Editing an antibody Fv against ferrous iron transport protein A

The target is ferrous iron transport protein A from Actinomycetes.

Target sequence: MGLWLGKPMRHTLQCMDADASTLAALPVGSRAVIETPLLDRARVRRLAELGLRAGTEVLVLHRTAGGGRVIAVQDARIALDRSTLRALPARSLPVGPA

Starting Fv, numbered sequentially along each chain: VH: EVQLQQSGPELVQPGASVKISCKTSGYDFTEELMHWVKQSHGKSLEWIGGIDPVTGETSYKQSFKDKATLTVDKSSSTAYMELNSLTSEDSAVYYCATDSQKYWGQGTLVTVSA VL: DILLTQSPAILSVSPGERVSFSCRASQSVGYALHWFQQRINGSPRLLIEYGSRSASGIPSRFSGSGSGTDFTLTINSVESEDIADYYCQQDYNDIWTFGSGTKLEIK

All structures and binding effects described here are computed predictions, and none is a measurement.

Round 1 applies VL Y31W+Y50K to the starting design, the first parent, and is predicted to underperform it by a wide margin. In the parent, VL Tyr31 (CDR-L1) lies against target Gly29, Arg31 and Leu59 and pairs backbones with Gly29. VL Tyr50 (CDR-L2) rests on target Leu61 and hydrogen-bonds to the His62 backbone. The variant has no reliable pose. Trp may be too bulky, or Lys a poor substitute for a ring against leucine.

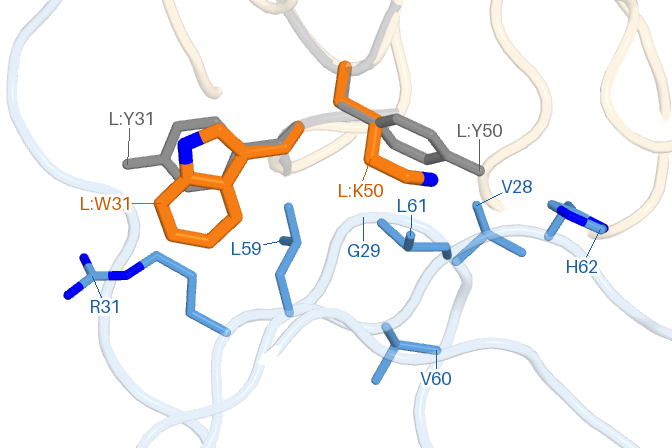
VL Y31W+Y50K overlaid on the parent's pose near target Gly29, Leu59 and Leu61, with old side chains gray, new ones orange and target residues blue. The close-ups each come from a single predicted structure, whose polar contacts are dashed; a bond that most other predictions lack is treated as absent in the text.

Round 2 makes VL G30A+D91S, and the variant is predicted to bind more avidly than the parent. VL Gly30 (CDR-L1) only grazes target Gly29 and Val95, and Ala adds a faint touch on Ser30. VL position 91 (CDR-L3) brushes target Val28 as either Asp or Ser. These contacts do not explain the gain, though a stiffer loop or one less charge beside valine could help. Both edits carry forward.

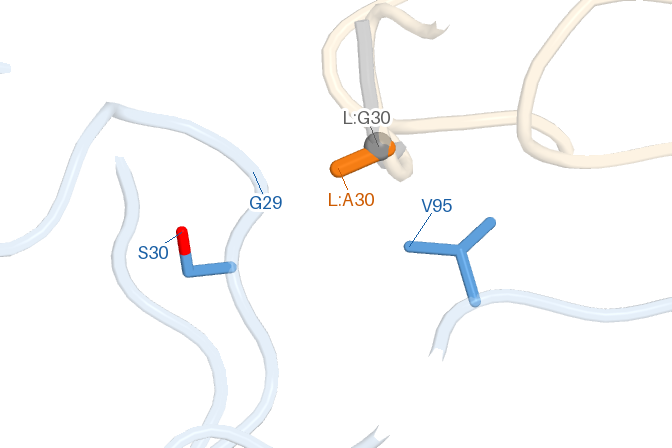
VL G30A beside target Gly29, Ser30 and Val95.

Round 3 makes VH S100N + VL A32Q, with affinity estimated to be far lower than the parent's. VH Ser100 (CDR-H3) sits against target His62, and VL Ala32 (CDR-L1) against target Val28. Both replacements are larger, and the variant cannot be placed with confidence, so at least one site may lack spare room.

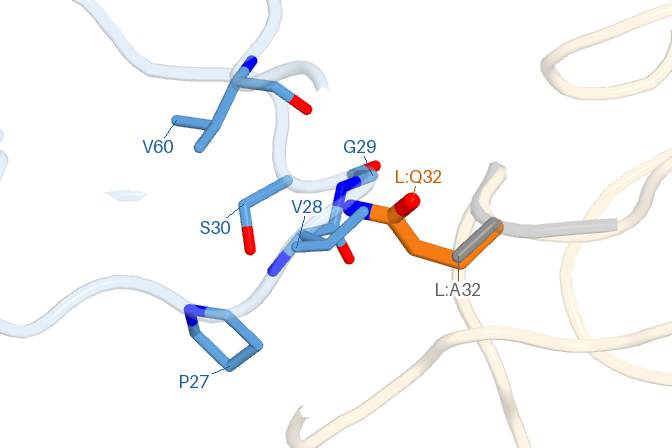
VL A32Q overlaid on the parent's pose near target Pro27, Val28 and Gly29.

Round 4 compares VH T30F + VL Y92I with the parent, and its predicted binding is judged worse. VH position 30 (CDR-H1) hardly reaches target Ala65 with either side chain. VL Tyr92 (CDR-L3) lies against target Pro27, whereas Ile only skims Pro27 and Val28. The hydrogen bond from VL Ser67 to the target Gly96 backbone also disappears. Ile may cost something by giving up the packing with no polar contact in return.

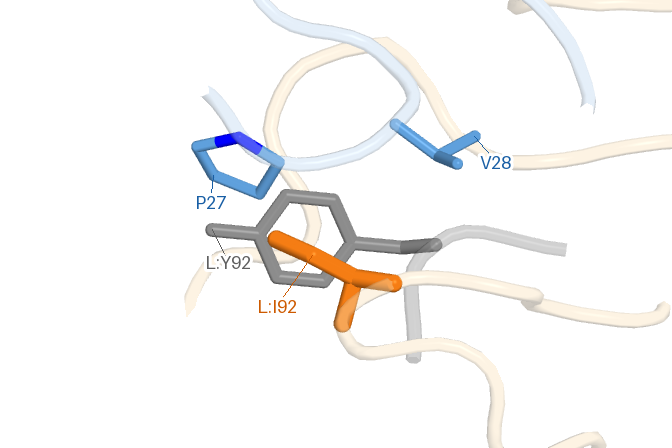
VL Y92I beside target Pro27 and Val28.

Round 5 makes VH E32W+D52F, and in silico affinity declines sharply relative to the parent. VH Glu32 (CDR-H1) leans on target His62. VH Asp52 (CDR-H2) meets target Ala65 and hydrogen-bonds to the Gly66 backbone, where a strand turns into a loop. No dependable pose emerges. Phe cannot make that side-chain bond, and two large rings may crowd the site.

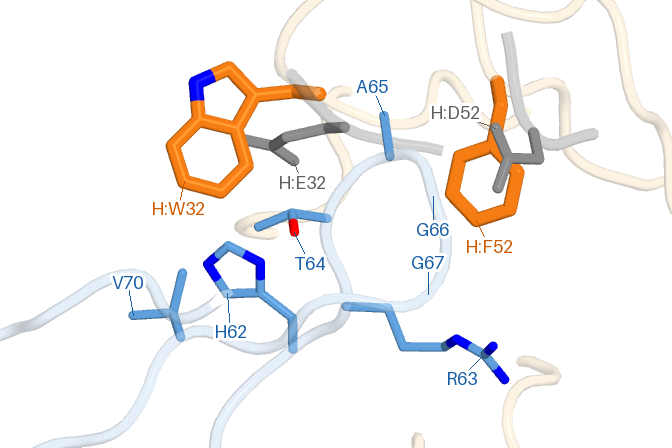
VH E32W+D52F near target His62, Ala65 and Gly66.

Round 6 makes VH H35A + VL D94E, after which the binder is expected to grip about as tightly as the parent. VH His35 (CDR-H1) hydrogen-bonds to target Arg63, a contact that Ala gives up. At VL position 94 (CDR-L3), Glu keeps Asp's packing and salt bridge with Arg63, and the longer acid also reaches target Arg69. Loss and gain may cancel. The parent stays.

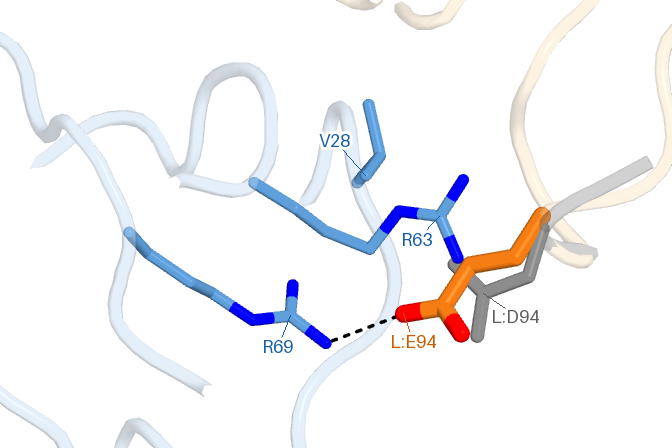
VL D94E with target Val28, Arg63 and Arg69.

Round 7, VH E31S + VL Y50R, is predicted to underperform the parent badly. VH Glu31 (CDR-H1) pairs backbones with target Ala65, while VL Tyr50 covers target Leu59 and Leu61 and bonds to the His62 backbone. The variant adopts a different pose, with VH Ser31 grazing target Ala24 and Arg69, and VL Arg50 against target Leu38 and Ala87. Ser could still pair backbones, so suspicion falls on placing a charge over the leucines.

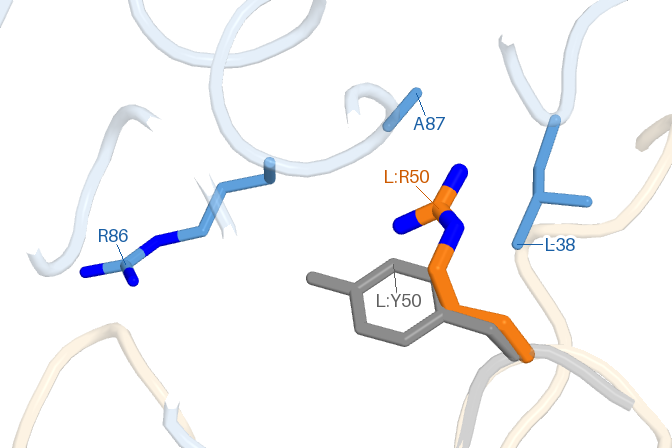
VL Y50R near target Leu38, Arg86 and Ala87, with the parent overlaid on the variant's pose.

Round 8 makes VH L33I + VL E49W, and the variant is expected to bind much less avidly than the parent. VH Leu33 (CDR-H1) nestles against target Arg63 and Thr64, and the framework residue VL Glu49 forms a salt bridge with target Arg77. The variant's placement is uncertain. Trading the acid for a bulky ring is a plausible cause, although Ile's branching near the backbone could also disturb the fit.

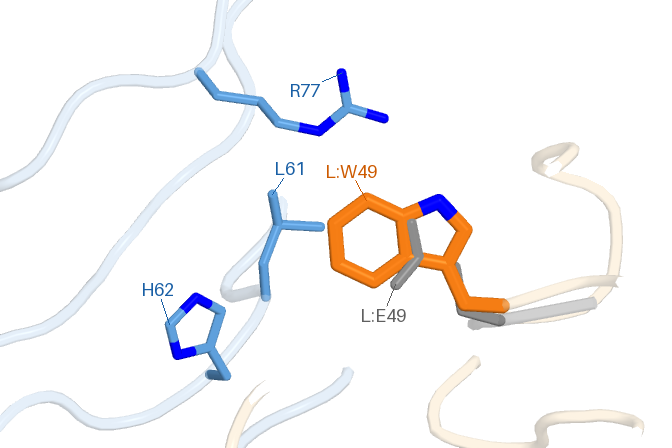
VL E49W near target Leu61, His62 and Arg77.

Round 9 makes VH D99L + VL Y92R, with affinity estimated to be far higher than the parent's. VL Arg92 keeps Tyr's packing on target Pro27 and adds hydrogen bonds to Ser30 and the Val28 backbone. VH Asp99 (CDR-H3) has packing, a salt bridge and a backbone hydrogen bond with target Arg63, yet Leu makes no lasting target contact. VH Val54 gains packing on target Gly66, while VH Glu32 and Leu33 lose theirs on target His62 and Arg63. The new bonds may help, or Asp99 may have cost more to bury than its contacts repaid. Both edits carry forward.

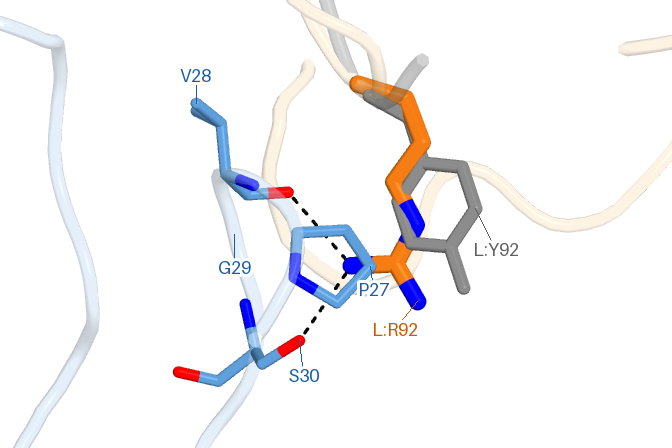
VL Y92R with target Pro27, Val28 and Ser30.

Round 10 compares VH D52R + VL Y50K with the parent, and its predicted binding is judged much worse. The edits remove VH Asp52, with its bond to the target Gly66 backbone, and VL Tyr50, which now spans target Val28, Leu59 and Leu61 and still bonds to His62. No convincing pose remains. Again, a cation seems ill suited to this hydrophobic patch, though neither position has been edited alone.

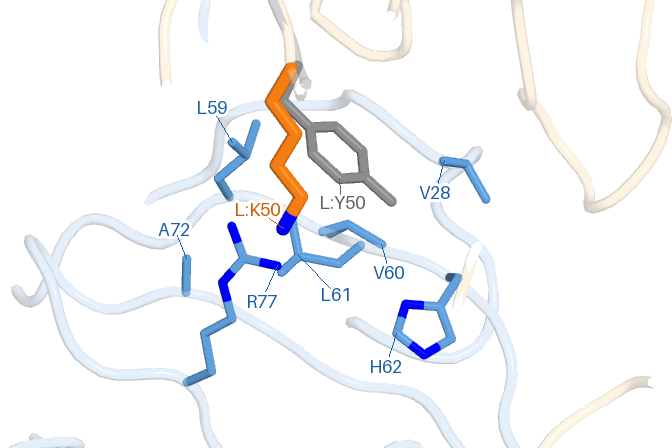
VL Y50K overlaid on the parent's pose near target Val28, Leu59, Leu61 and His62.

Round 11 makes VL Y31R+D94L, and in silico affinity falls steeply relative to the parent. VL Tyr31 has its original contacts plus hydrogen bonds to target Arg31 and the Gly96 backbone, and VL Asp94 pairs with target Arg63. The variant finds no trustworthy pose. One edit brings a like charge toward target Arg31 and the other removes a salt bridge, so either could be responsible.

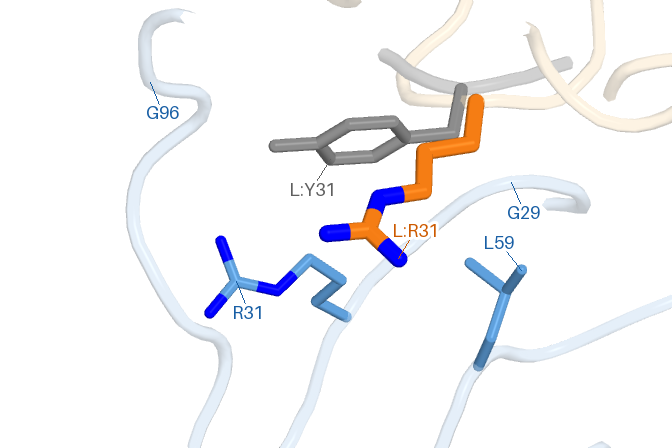
VL Y31R overlaid on the parent's pose near target Gly29, Arg31, Leu59 and Gly96.

Round 12 makes VH E31K+V54F, after which the binder is expected to grip more tightly than the parent. VH Lys31 keeps the backbone pairing with target Ala65 despite the charge reversal. VH Phe54 (CDR-H2) only brushes target Ala65 and Gly66, where Val packs. VH Leu33 regains target Arg63, while VH Pro53 loses its packing on target Ala65 and VL Tyr50 on target Val28. The contacts give no clear reason for the gain. Both edits carry forward.

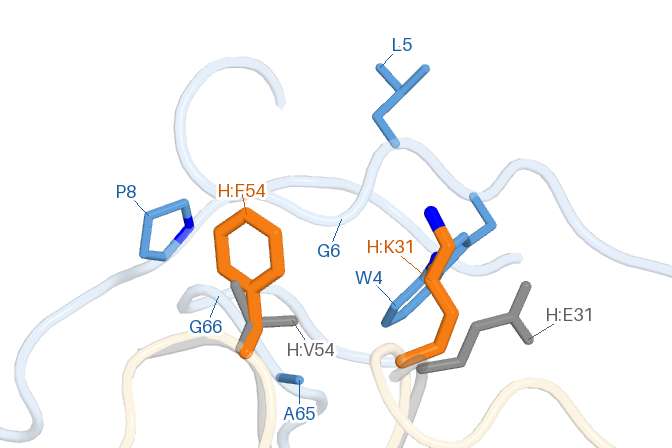
VH E31K+V54F with target Trp4, Leu5, Ala65 and Gly66, the parent overlaid on the variant's pose.

Round 13, VH D52T+S100R, is predicted to fall far short of the parent. VH Asp52 holds target Ala65 and Gly66, and VH Ser100 sits against target His62. The variant cannot be positioned reliably. Thr may not reproduce Asp's hydrogen bond, and Arg, like Asn earlier, may be too large for Ser's place.

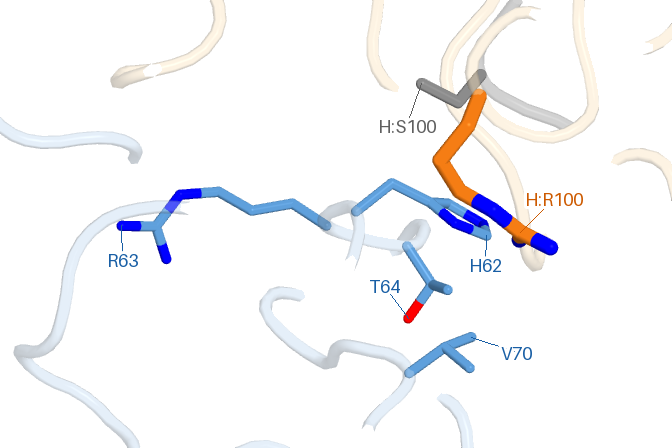
VH S100R overlaid on the parent's pose near target His62, Arg63 and Thr64.

Round 14 makes VH F54G + VL S91Q, and the variant is predicted to bind about as well as the parent. Gly gives up VH Phe54's light touch on target Ala65 and Gly66, while VL Gln91 packs against target Val28, which Ser only grazes. Unless the changes offset each other, the Phe ring contributes little. The parent stays.

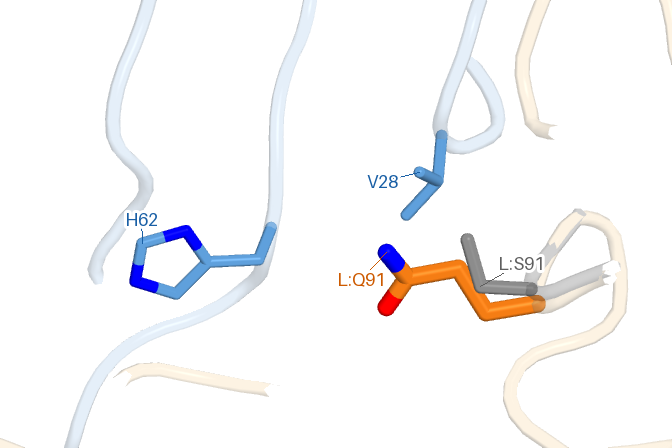
VL S91Q beside target Val28 and His62.

Round 15 makes VH F54K + VL R92Y, with affinity estimated to be close to the parent's. VH Lys54 settles against target Ala65, and VL Tyr50 regains target Val28. The restored VL Tyr92 still lies on target Pro27 and pairs backbones with Val28, but lacks Arg's bond to Ser30. Arg92 therefore looks dispensable, hinting that VH D99L mattered in round 9 without proving it. The parent stays.

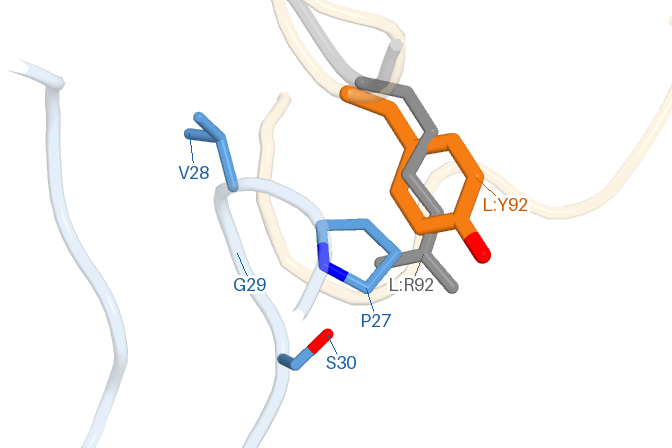
VL R92Y with target Pro27, Val28 and Ser30.

Round 16 compares VL R53W+R92N with the parent, and its predicted binding is judged equivalent. VL Arg53 (CDR-L2) rests on target Leu59 and bonds to the Gln74 backbone, whereas Trp trades that bond for wider packing over Leu59, Leu61, Ala72 and Arg77. VL Asn92 drops target Pro27 and Ser30 but hydrogen-bonds to the Val28 backbone. VL Tyr50 picks up target Val28 and Gly29. The exchanges seem to balance, and the parent stays.

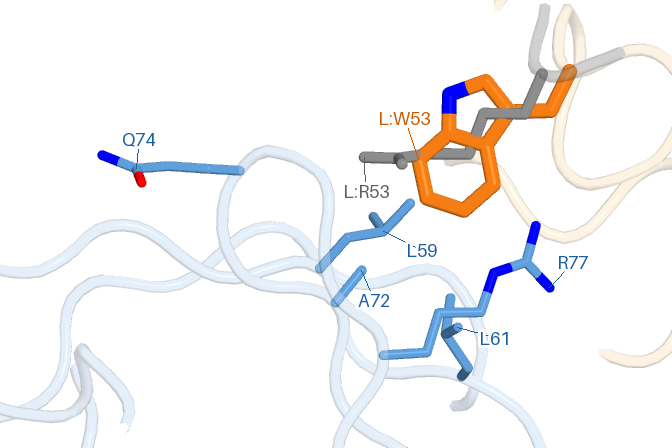
VL R53W with target Leu59, Leu61, Ala72, Gln74 and Arg77.

The best design is the round 12 variant, carrying VH E31K+V54F+D99L and VL G30A+D91S+Y92R. It is predicted to bind far better than the starting Fv, with a confidently modelled interface.

Final sequence: VH: EVQLQQSGPELVQPGASVKISCKTSGYDFTKELMHWVKQSHGKSLEWIGGIDPFTGETSYKQSFKDKATLTVDKSSSTAYMELNSLTSEDSAVYYCATLSQKYWGQGTLVTVSA VL: DILLTQSPAILSVSPGERVSFSCRASQSVAYALHWFQQRINGSPRLLIEYGSRSASGIPSRFSGSGSGTDFTLTINSVESEDIADYYCQQSRNDIWTFGSGTKLEIK

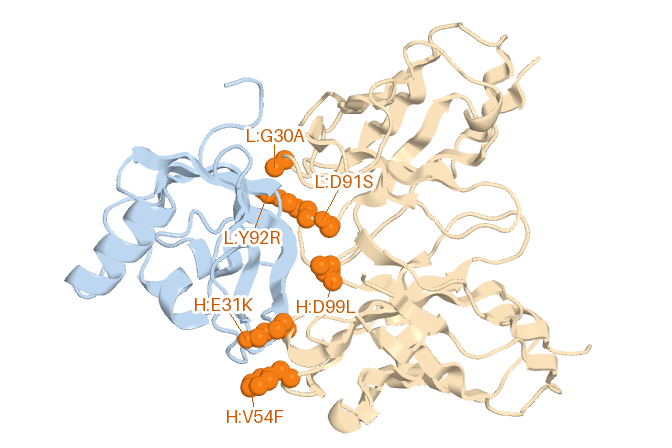
The final complex, with the target pale blue, the binder pale orange and side chains that differ from the start as orange spheres.

Edits always came in pairs, so preferences at single positions are inferences. The predictions favor keeping VL Tyr31 and Tyr50, whose rings cover the target strands around Gly29, Leu59 and Leu61 while the residues also hydrogen-bond to target backbone. They favor acids at VL 49 and 94, facing target Arg77 and Arg63, and Asp at VH 52 for the Gly66 backbone. Small residues at VL 32 and VH 100 appear to suit target Val28 and His62, with VH Glu32 and Leu33 lining the stretch from His62 to Ala65.

There is more freedom at VL 92, where Arg, Tyr and Asn can each bond to the target Val28 backbone, and at VH 54 and VL 53. VH 31 pairs backbones with target Ala65 as either Glu or Lys, and the best design does without the salt bridge at VH 99. The predictions argue against cations in place of the two central tyrosines, extra bulk at the snug sites, and hydrophobic replacements for the acids at VL 49, VL 94 and VH 52.